# Mutating a minibinder against a dockerin domain

The target is the dockerin domain of endoglucanase F from *Acetivibrio thermocellus*.

Target sequence: PGIMLGDVNFDGRINSTDYSRLKRYVIKSLEFTDPEEHQKFIAAADVDGNGRINSTDLYVLNRYILKLIEKFPA

Starting binder, the first reference: GADEAAEAMFNTIQKILNKSQKEIASRAMPKTDSAFVNVAEKGGSKAEVAKALFKAALKQAKEIEKKLPPEKAKKVGKEILKEFKAVAKELLS

Predicted complex (target, then binder):
Amino acid sequence: PGIMLGDVNFDGRINSTDYSRLKRYVIKSLEFTDPEEHQKFIAAADVDGNGRINSTDLYVLNRYILKLIEKFPA
Amino acid sequence: GADEAAEAMFNTIQKILNKSQKEIASRAMPKTDSAFVNVAEKGGSKAEVAKALFKAALKQAKEIEKKLPPEKAKKVGKEILKEFKAVAKELLS
């Protein structure tokens, strides 16, 4: 199965727990030792499609959860 | 913890803000979020990142206070502060 953008805990949903997990990542509270897990996370977390996981992705995910956008930027 | 605080924050925003007010709350994030992310990216200690999180939460709450009705701004700002504190607490633990 493919990676669902925004589903960074891989539970099939995109909600506040994904926002919380992404925030932990960008502040270095969540770190990955397994490169495969890290790449899987990056693929889901890059909701703005620019290849870099940062505060822009937090912003976009927030807007999606709040229904201010209906799809992630491609 | 941080998961519960994030859920409470989003539930509060969804419950009490209309669409334009949600836009205001959301738009307060980008500058404040980049500040603490930059501290973490530059190798800031956990204490420095936690301080930046708190400062960002206050800035976000202040931006919301400027643009939302006072009672809504207070409630949303309180939940934002709780969420940032929960994240900082986990970081420091």

All structures and binding effects described here are computed, not measured.

## Trial 1

Problem: What does Ala6Asp/Phe36Tyr/Glu90Trp do to the starting binder?

Solution: Predicted affinity is about unchanged, so the reference stays. Asp6 gains a hydrogen bond to target Ser20, but binder Asp3 loses its own. Tyr36 lies against target Lys23 and Ile27, as phenylalanine does. Trp90 trades a salt bridge with target Arg24 for packing there and a hydrogen bond to Ser29. These exchanges may cancel.

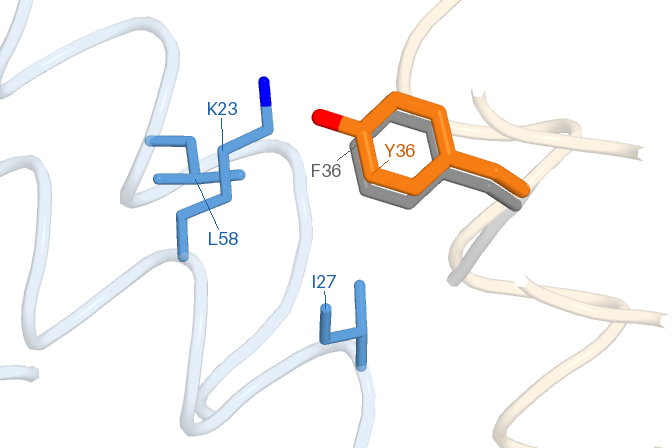
Phe36Tyr beside target Lys23, Ile27 and Leu58, with the old side chain gray, the new one orange and target residues blue. Here and below, any dashes link polar atoms that lie close in one sampled model; only those that persist from model to model count as bonds in the text.

## Trial 2

Problem: How does Ala2Ser/Gln14Lys/Phe36Ala compare with the reference?

Solution: It comes out level in the prediction and is not kept. Ser2 adds hydrogen bonds to target Ser20 and Arg24. Lys14 rests against target Ile65 instead of bonding to its backbone, and Ala36 gives up most of the ring's contact with target Lys23 and Ile27. The ring is apparently either dispensable or compensated for.

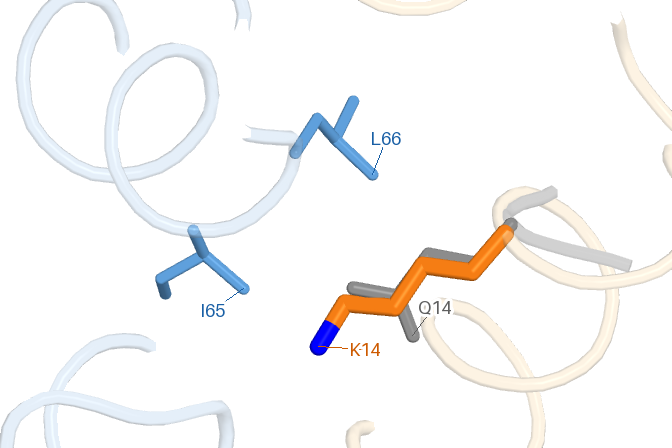
Gln14Lys beside target Ile65 and Leu66.

## Trial 3

Problem: What follows from Phe10Ser/Arg27Ile/Ala40Trp?

Solution: Computed binding goes down sharply, and the reference stands. The variant cannot be placed reliably on the target, so its contacts are unknown. In the reference, Phe10 on the first helix touches target Ser16, Tyr19, Asn62, Ile65 and Leu66. A small polar serine probably cannot fill that space, though the other mutations may contribute.

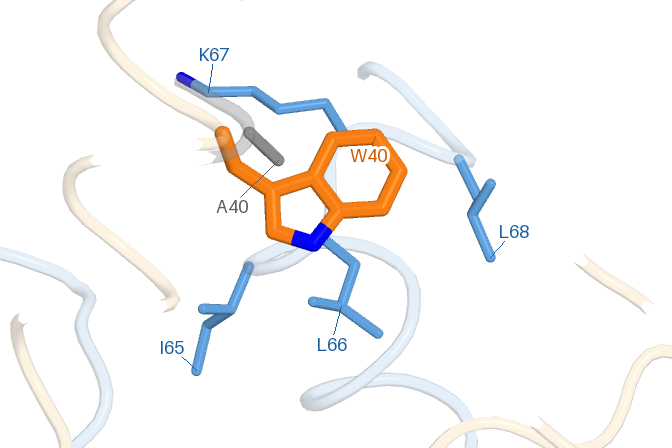
Ala40Trp with target Ile65, Leu66, Lys67 and Leu68, the old binder superimposed on the new pose.

## Trial 4

Problem: How does Pro30Phe fare on its own?

Solution: Predicted affinity increases greatly, and this becomes the reference. Proline touches target Tyr59, while phenylalanine reaches Ser55 as well. Nearby, binder Asp33 gains a hydrogen bond to target Tyr19 and a salt bridge with Lys23. The larger side chain probably covers this helical surface better, and removing proline may also relieve strain in the binder's second helix.

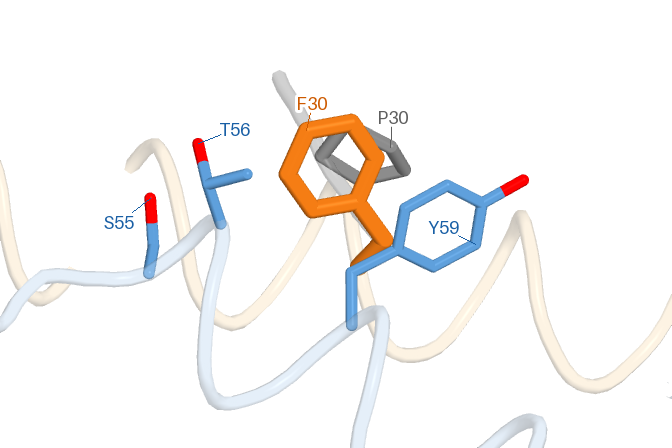
Pro30Phe beside target Ser55, Thr56 and Tyr59.

## Trial 5

Problem: What is the effect of Asp3Glu/Phe30Ile/Ala40Trp?

Solution: The modelled interface deteriorates severely, and the mutations are dropped. Glu3 preserves the salt bridge with target Arg24. Ile30 touches target Tyr59 and Asn62 but leaves Ser55, while Trp40 adds bulk against target Ile27 and Lys28. Either a poorer fit at 30 or crowding at 40 could explain why binder Phe10, Gln14 and Lys22 also lose contacts.

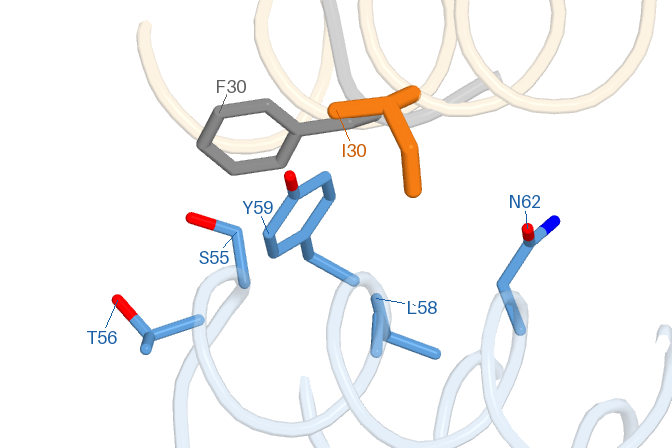
Phe30Ile beside target Ser55, Tyr59 and Asn62.

## Trial 6

Problem: Where does Gln14Lys/Glu90Asp/Leu91Gln rank?

Solution: Computed binding hardly moves, leaving the reference in place. Lys14 again forfeits the hydrogen bond to the backbone of target Ile65. On the fourth helix, the shorter Asp90 loses the salt bridge with target Arg24, while Gln91 settles against target Ile27. Neither lost polar link seems essential.

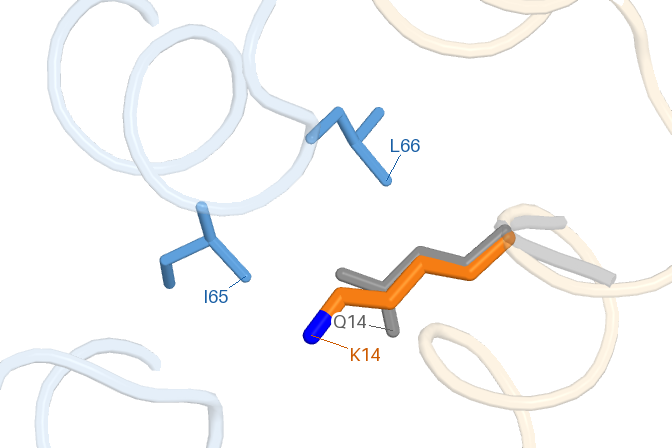
Gln14Lys with target Ile65 and Leu66.

## Trial 7

Problem: What happens with Phe30Val/Phe36Trp/Val37Leu, all on the second helix?

Solution: The variant comes out far behind in the prediction and is discarded. Val30 keeps target Tyr59 but loses Ser55, Trp36 keeps target Ile27 but loses Lys23, and Leu37 shifts from target Ser55 to Ile27 while retaining Val26. Shrinking one side chain and enlarging two may spoil how the helix sits, but no single cause is isolated.

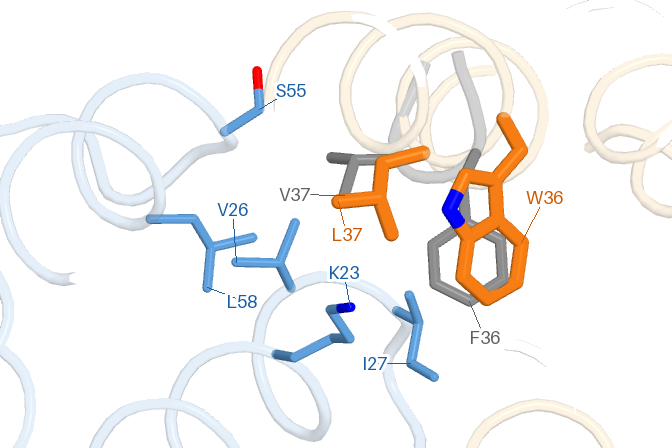
Val37Leu and Phe36Trp beside target Lys23, Val26, Ile27 and Ser55.

## Trial 8

Problem: How does the binder respond to Gln14Leu/Met29Phe/Asp33Met?

Solution: Predicted affinity decreases steeply, so nothing carries forward. Leu14 cannot hydrogen-bond to target Ile65, and Phe29 meets the same target residues as methionine, Tyr19 and Asn62. Met33 still touches target Leu58 but loses the hydrogen bond to Tyr19 and the salt bridge with Lys23. Removing that carboxylate is a plausible cause, though untested alone.

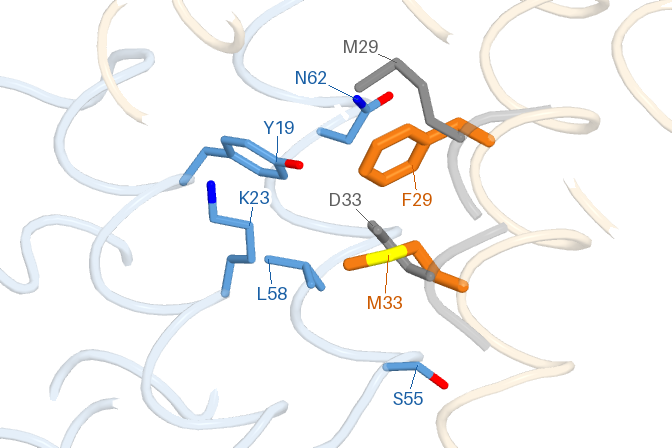
Asp33Met and Met29Phe beside target Tyr19, Lys23, Leu58 and Asn62.

## Trial 9

Problem: What does Phe10Ser/Glu23Asn/Asp33Gln do?

Solution: The modelled interface deteriorates greatly, and the reference remains. Ser10 only grazes target Ser16, Ile65 and Leu66, where the ring fits closely. Asn23 and Gln33 hydrogen-bond to target Arg63 and Tyr19, but as neutral amides they lose the salt bridges with target Arg63 and Lys23. Lost hydrophobic burial and lost charge pairing may both matter.

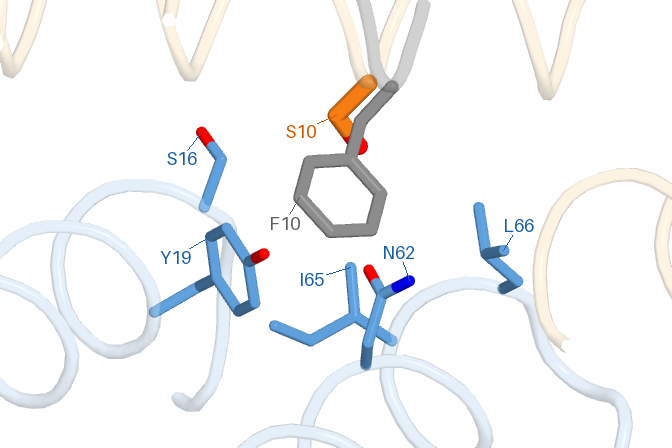
Phe10Ser among target Ser16, Tyr19, Asn62, Ile65 and Leu66.

## Trial 10

Problem: How does Glu7Gly/Phe36Ala/Glu90Asp compare?

Solution: Computed binding goes up, and all three mutations enter the reference. Position 7 only brushes target Ser16 before and after. Ala36 largely withdraws from target Lys23 and Ile27, and Asp90 exchanges the salt bridge with target Arg24 for a hydrogen bond to Ser29. Binder Val49 and Leu91 now reach target Ile27 and Ser29, suggesting that smaller side chains let neighbours approach. The credit cannot be divided.

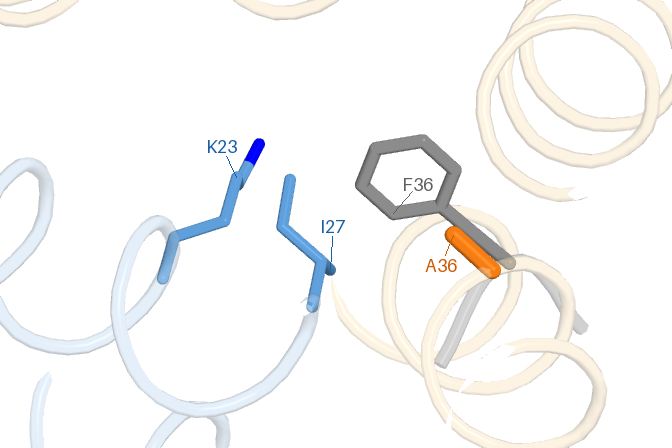
Phe36Ala beside target Lys23 and Ile27.

## Trial 11

Problem: What results from Ala2Pro/Ser34Ala/Leu91Val?

Solution: The prediction is roughly a tie, so the reference holds. Pro2, like alanine, skims target Ser20. Ala34 lacks the hydroxyl that bonds to target Ser55, and Val91 keeps target Ile27 but loses Ser29. Both lost contacts appear to count for little.

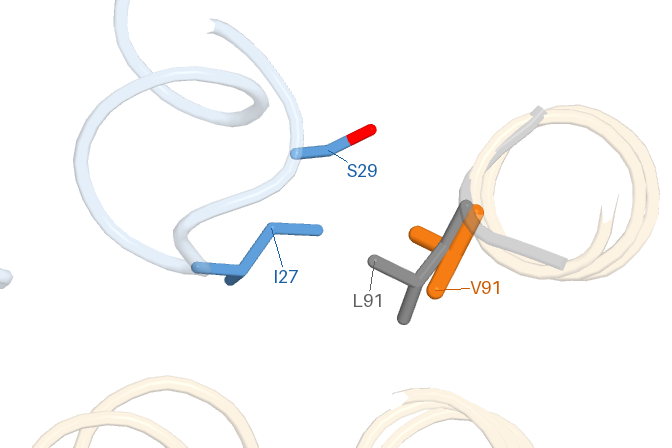
Leu91Val beside target Ile27 and Ser29.

## Trial 12

Problem: How does Ala6Thr/Lys22Tyr/Val37Leu fare?

Solution: It falls far behind in the prediction and is set aside. Each larger residue gains contact: Thr6 with target Ser16, Tyr19 and Ser20, Tyr22 with target Leu66, and Leu37 with target Asn54. However, binder Met9, Ile13 and Arg27 lose their hold on target Tyr19, Leu66 and Tyr59. The added bulk may prop the surfaces apart. Leu37, shared with trial 7, is a suspect.

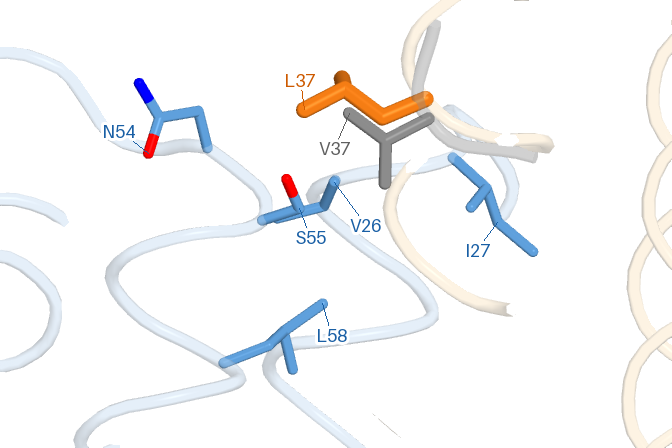
Val37Leu beside target Val26, Asn54 and Ser55.

## Trial 13

Problem: What does Gln14Lys do alone?

Solution: Predicted affinity stays about the same, and the mutation is not kept. Glutamine bonds to the backbone of target Ile65 and touches Leu66, whereas lysine lies against Ile65. Its long hydrocarbon stem may be a fair substitute.

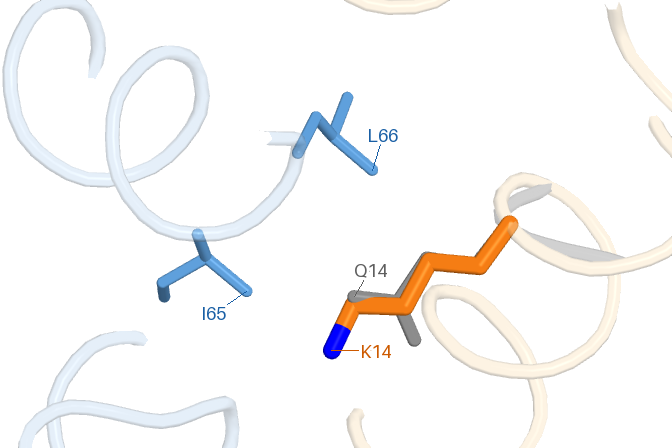
Gln14Lys next to target Ile65 and Leu66.

## Trial 14

Problem: What is the effect of Ser26Val, on the second helix?

Solution: The modelled interface is about as good as before, and the reference is retained. Serine's hydrogen bonds to target Asn62 give way to valine's packing against Asn62 and Tyr59, both of which lose a contact with a neighbouring binder residue. Polar and nonpolar contact seem to trade evenly here.

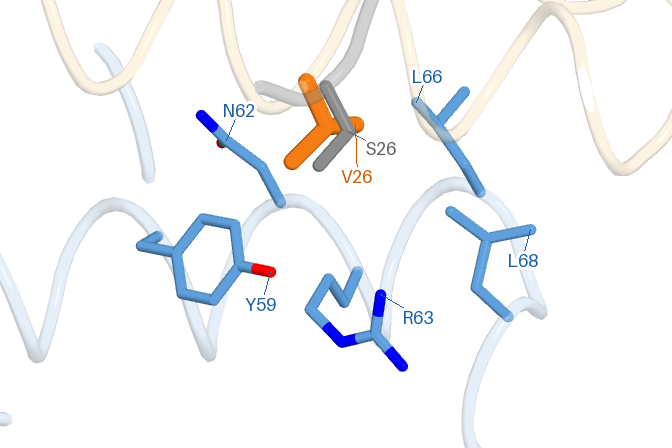
Ser26Val beside target Tyr59 and Asn62.

## Trial 15

Problem: Where does Ala2Pro/Gln14Lys/Phe84Asn rank?

Solution: It comes out slightly ahead in the prediction and becomes the reference. Pro2 now meets target Arg24, and Lys14 repeats its exchange at target Ile65. Asn84 hydrogen-bonds to target Lys23, where Phe84 has no consistent contact. A polar partner plausibly suits that lysine, but the small gain belongs to the combination.

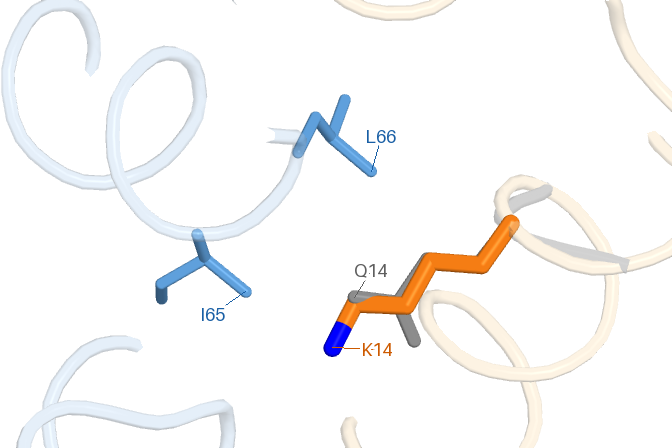
Gln14Lys alongside target Ile65 and Leu66.

## Trial 16

Problem: What happens with Phe30Lys?

Solution: Computed binding is essentially steady, and the reference keeps Phe30. Lysine lies along target Tyr59 without engaging Ser55, so neither the ring nor that contact appears essential. Phenylalanine and lysine are both long and, unlike isoleucine and valine, unbranched near the backbone. Reach and compatibility with a helix may be what this position rewards.

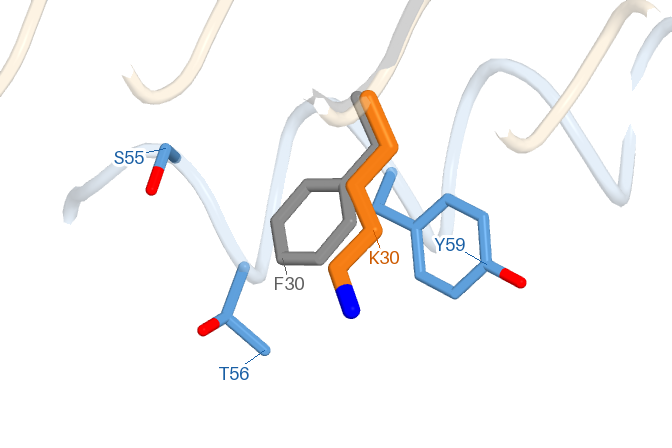
Phe30Lys beside target Ser55, Thr56 and Tyr59.

## Trial 17

Problem: How does Ile13Met/Lys22Leu/Ser26Val compare?

Solution: Predicted affinity changes little, so the reference stays. Met13 mostly loses contact with target Leu66, while Leu22 picks it up and keeps target Leu68. Val26 again replaces hydrogen bonds with packing against target Tyr59 and Asn62. Contact seems to be redistributed without net benefit.

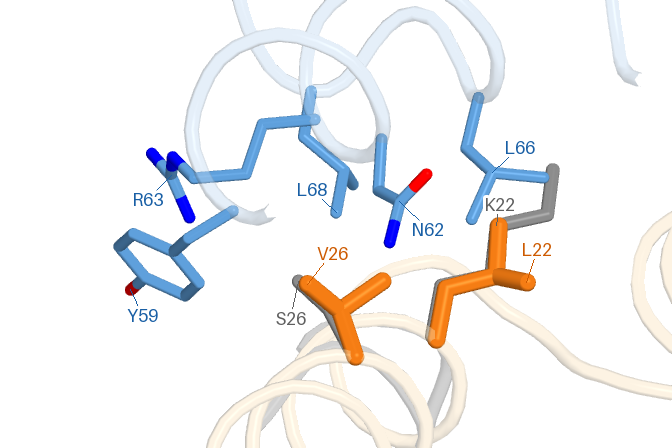
Ser26Val and Lys22Leu beside target Tyr59, Asn62, Leu66 and Leu68.

## What the predictions favor

The best design overall carries Ala2Pro/Glu7Gly/Gln14Lys/Pro30Phe/Phe36Ala/Phe84Asn/Glu90Asp and comes out far ahead of the start in the prediction.

Its sequence: GPDEAAGAMFNTIKKILNKSQKEIASRAMFKTDSAAVNVAEKGGSKAEVAKALFKAALKQAKEIEKKLPPEKAKKVGKEILKENKAVAKDLLS

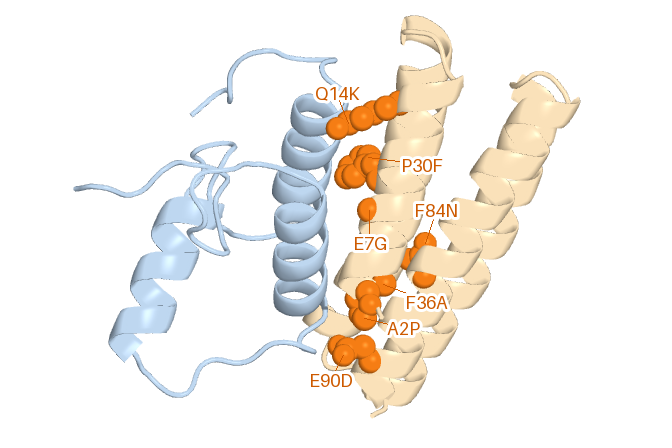
The final complex, with the target pale blue, the binder pale orange and side chains that differ from the start as orange spheres.

The clearest preference is at binder position 30, where phenylalanine against target Tyr59 far outranks proline and lysine does about as well as phenylalanine. Combined mutations suggest three more anchors: a large hydrophobic Phe10 among target Tyr19, Ile65 and Leu66, an acidic Asp33 facing target Tyr19 and Lys23, and a compact Val37 against target Val26 and Ser55. Binder position 14 accepts glutamine or lysine, 26 accepts serine or valine, and 36 needs no ring.

The predictions disfavor variants with serine at binder position 10, isoleucine or valine at 30, a neutral residue at 33, leucine at 37 or tryptophan at 40, although none of these is tested alone. Overall, they favor preserving the central packing and charge pairs over adding bulk simply to touch more of the target.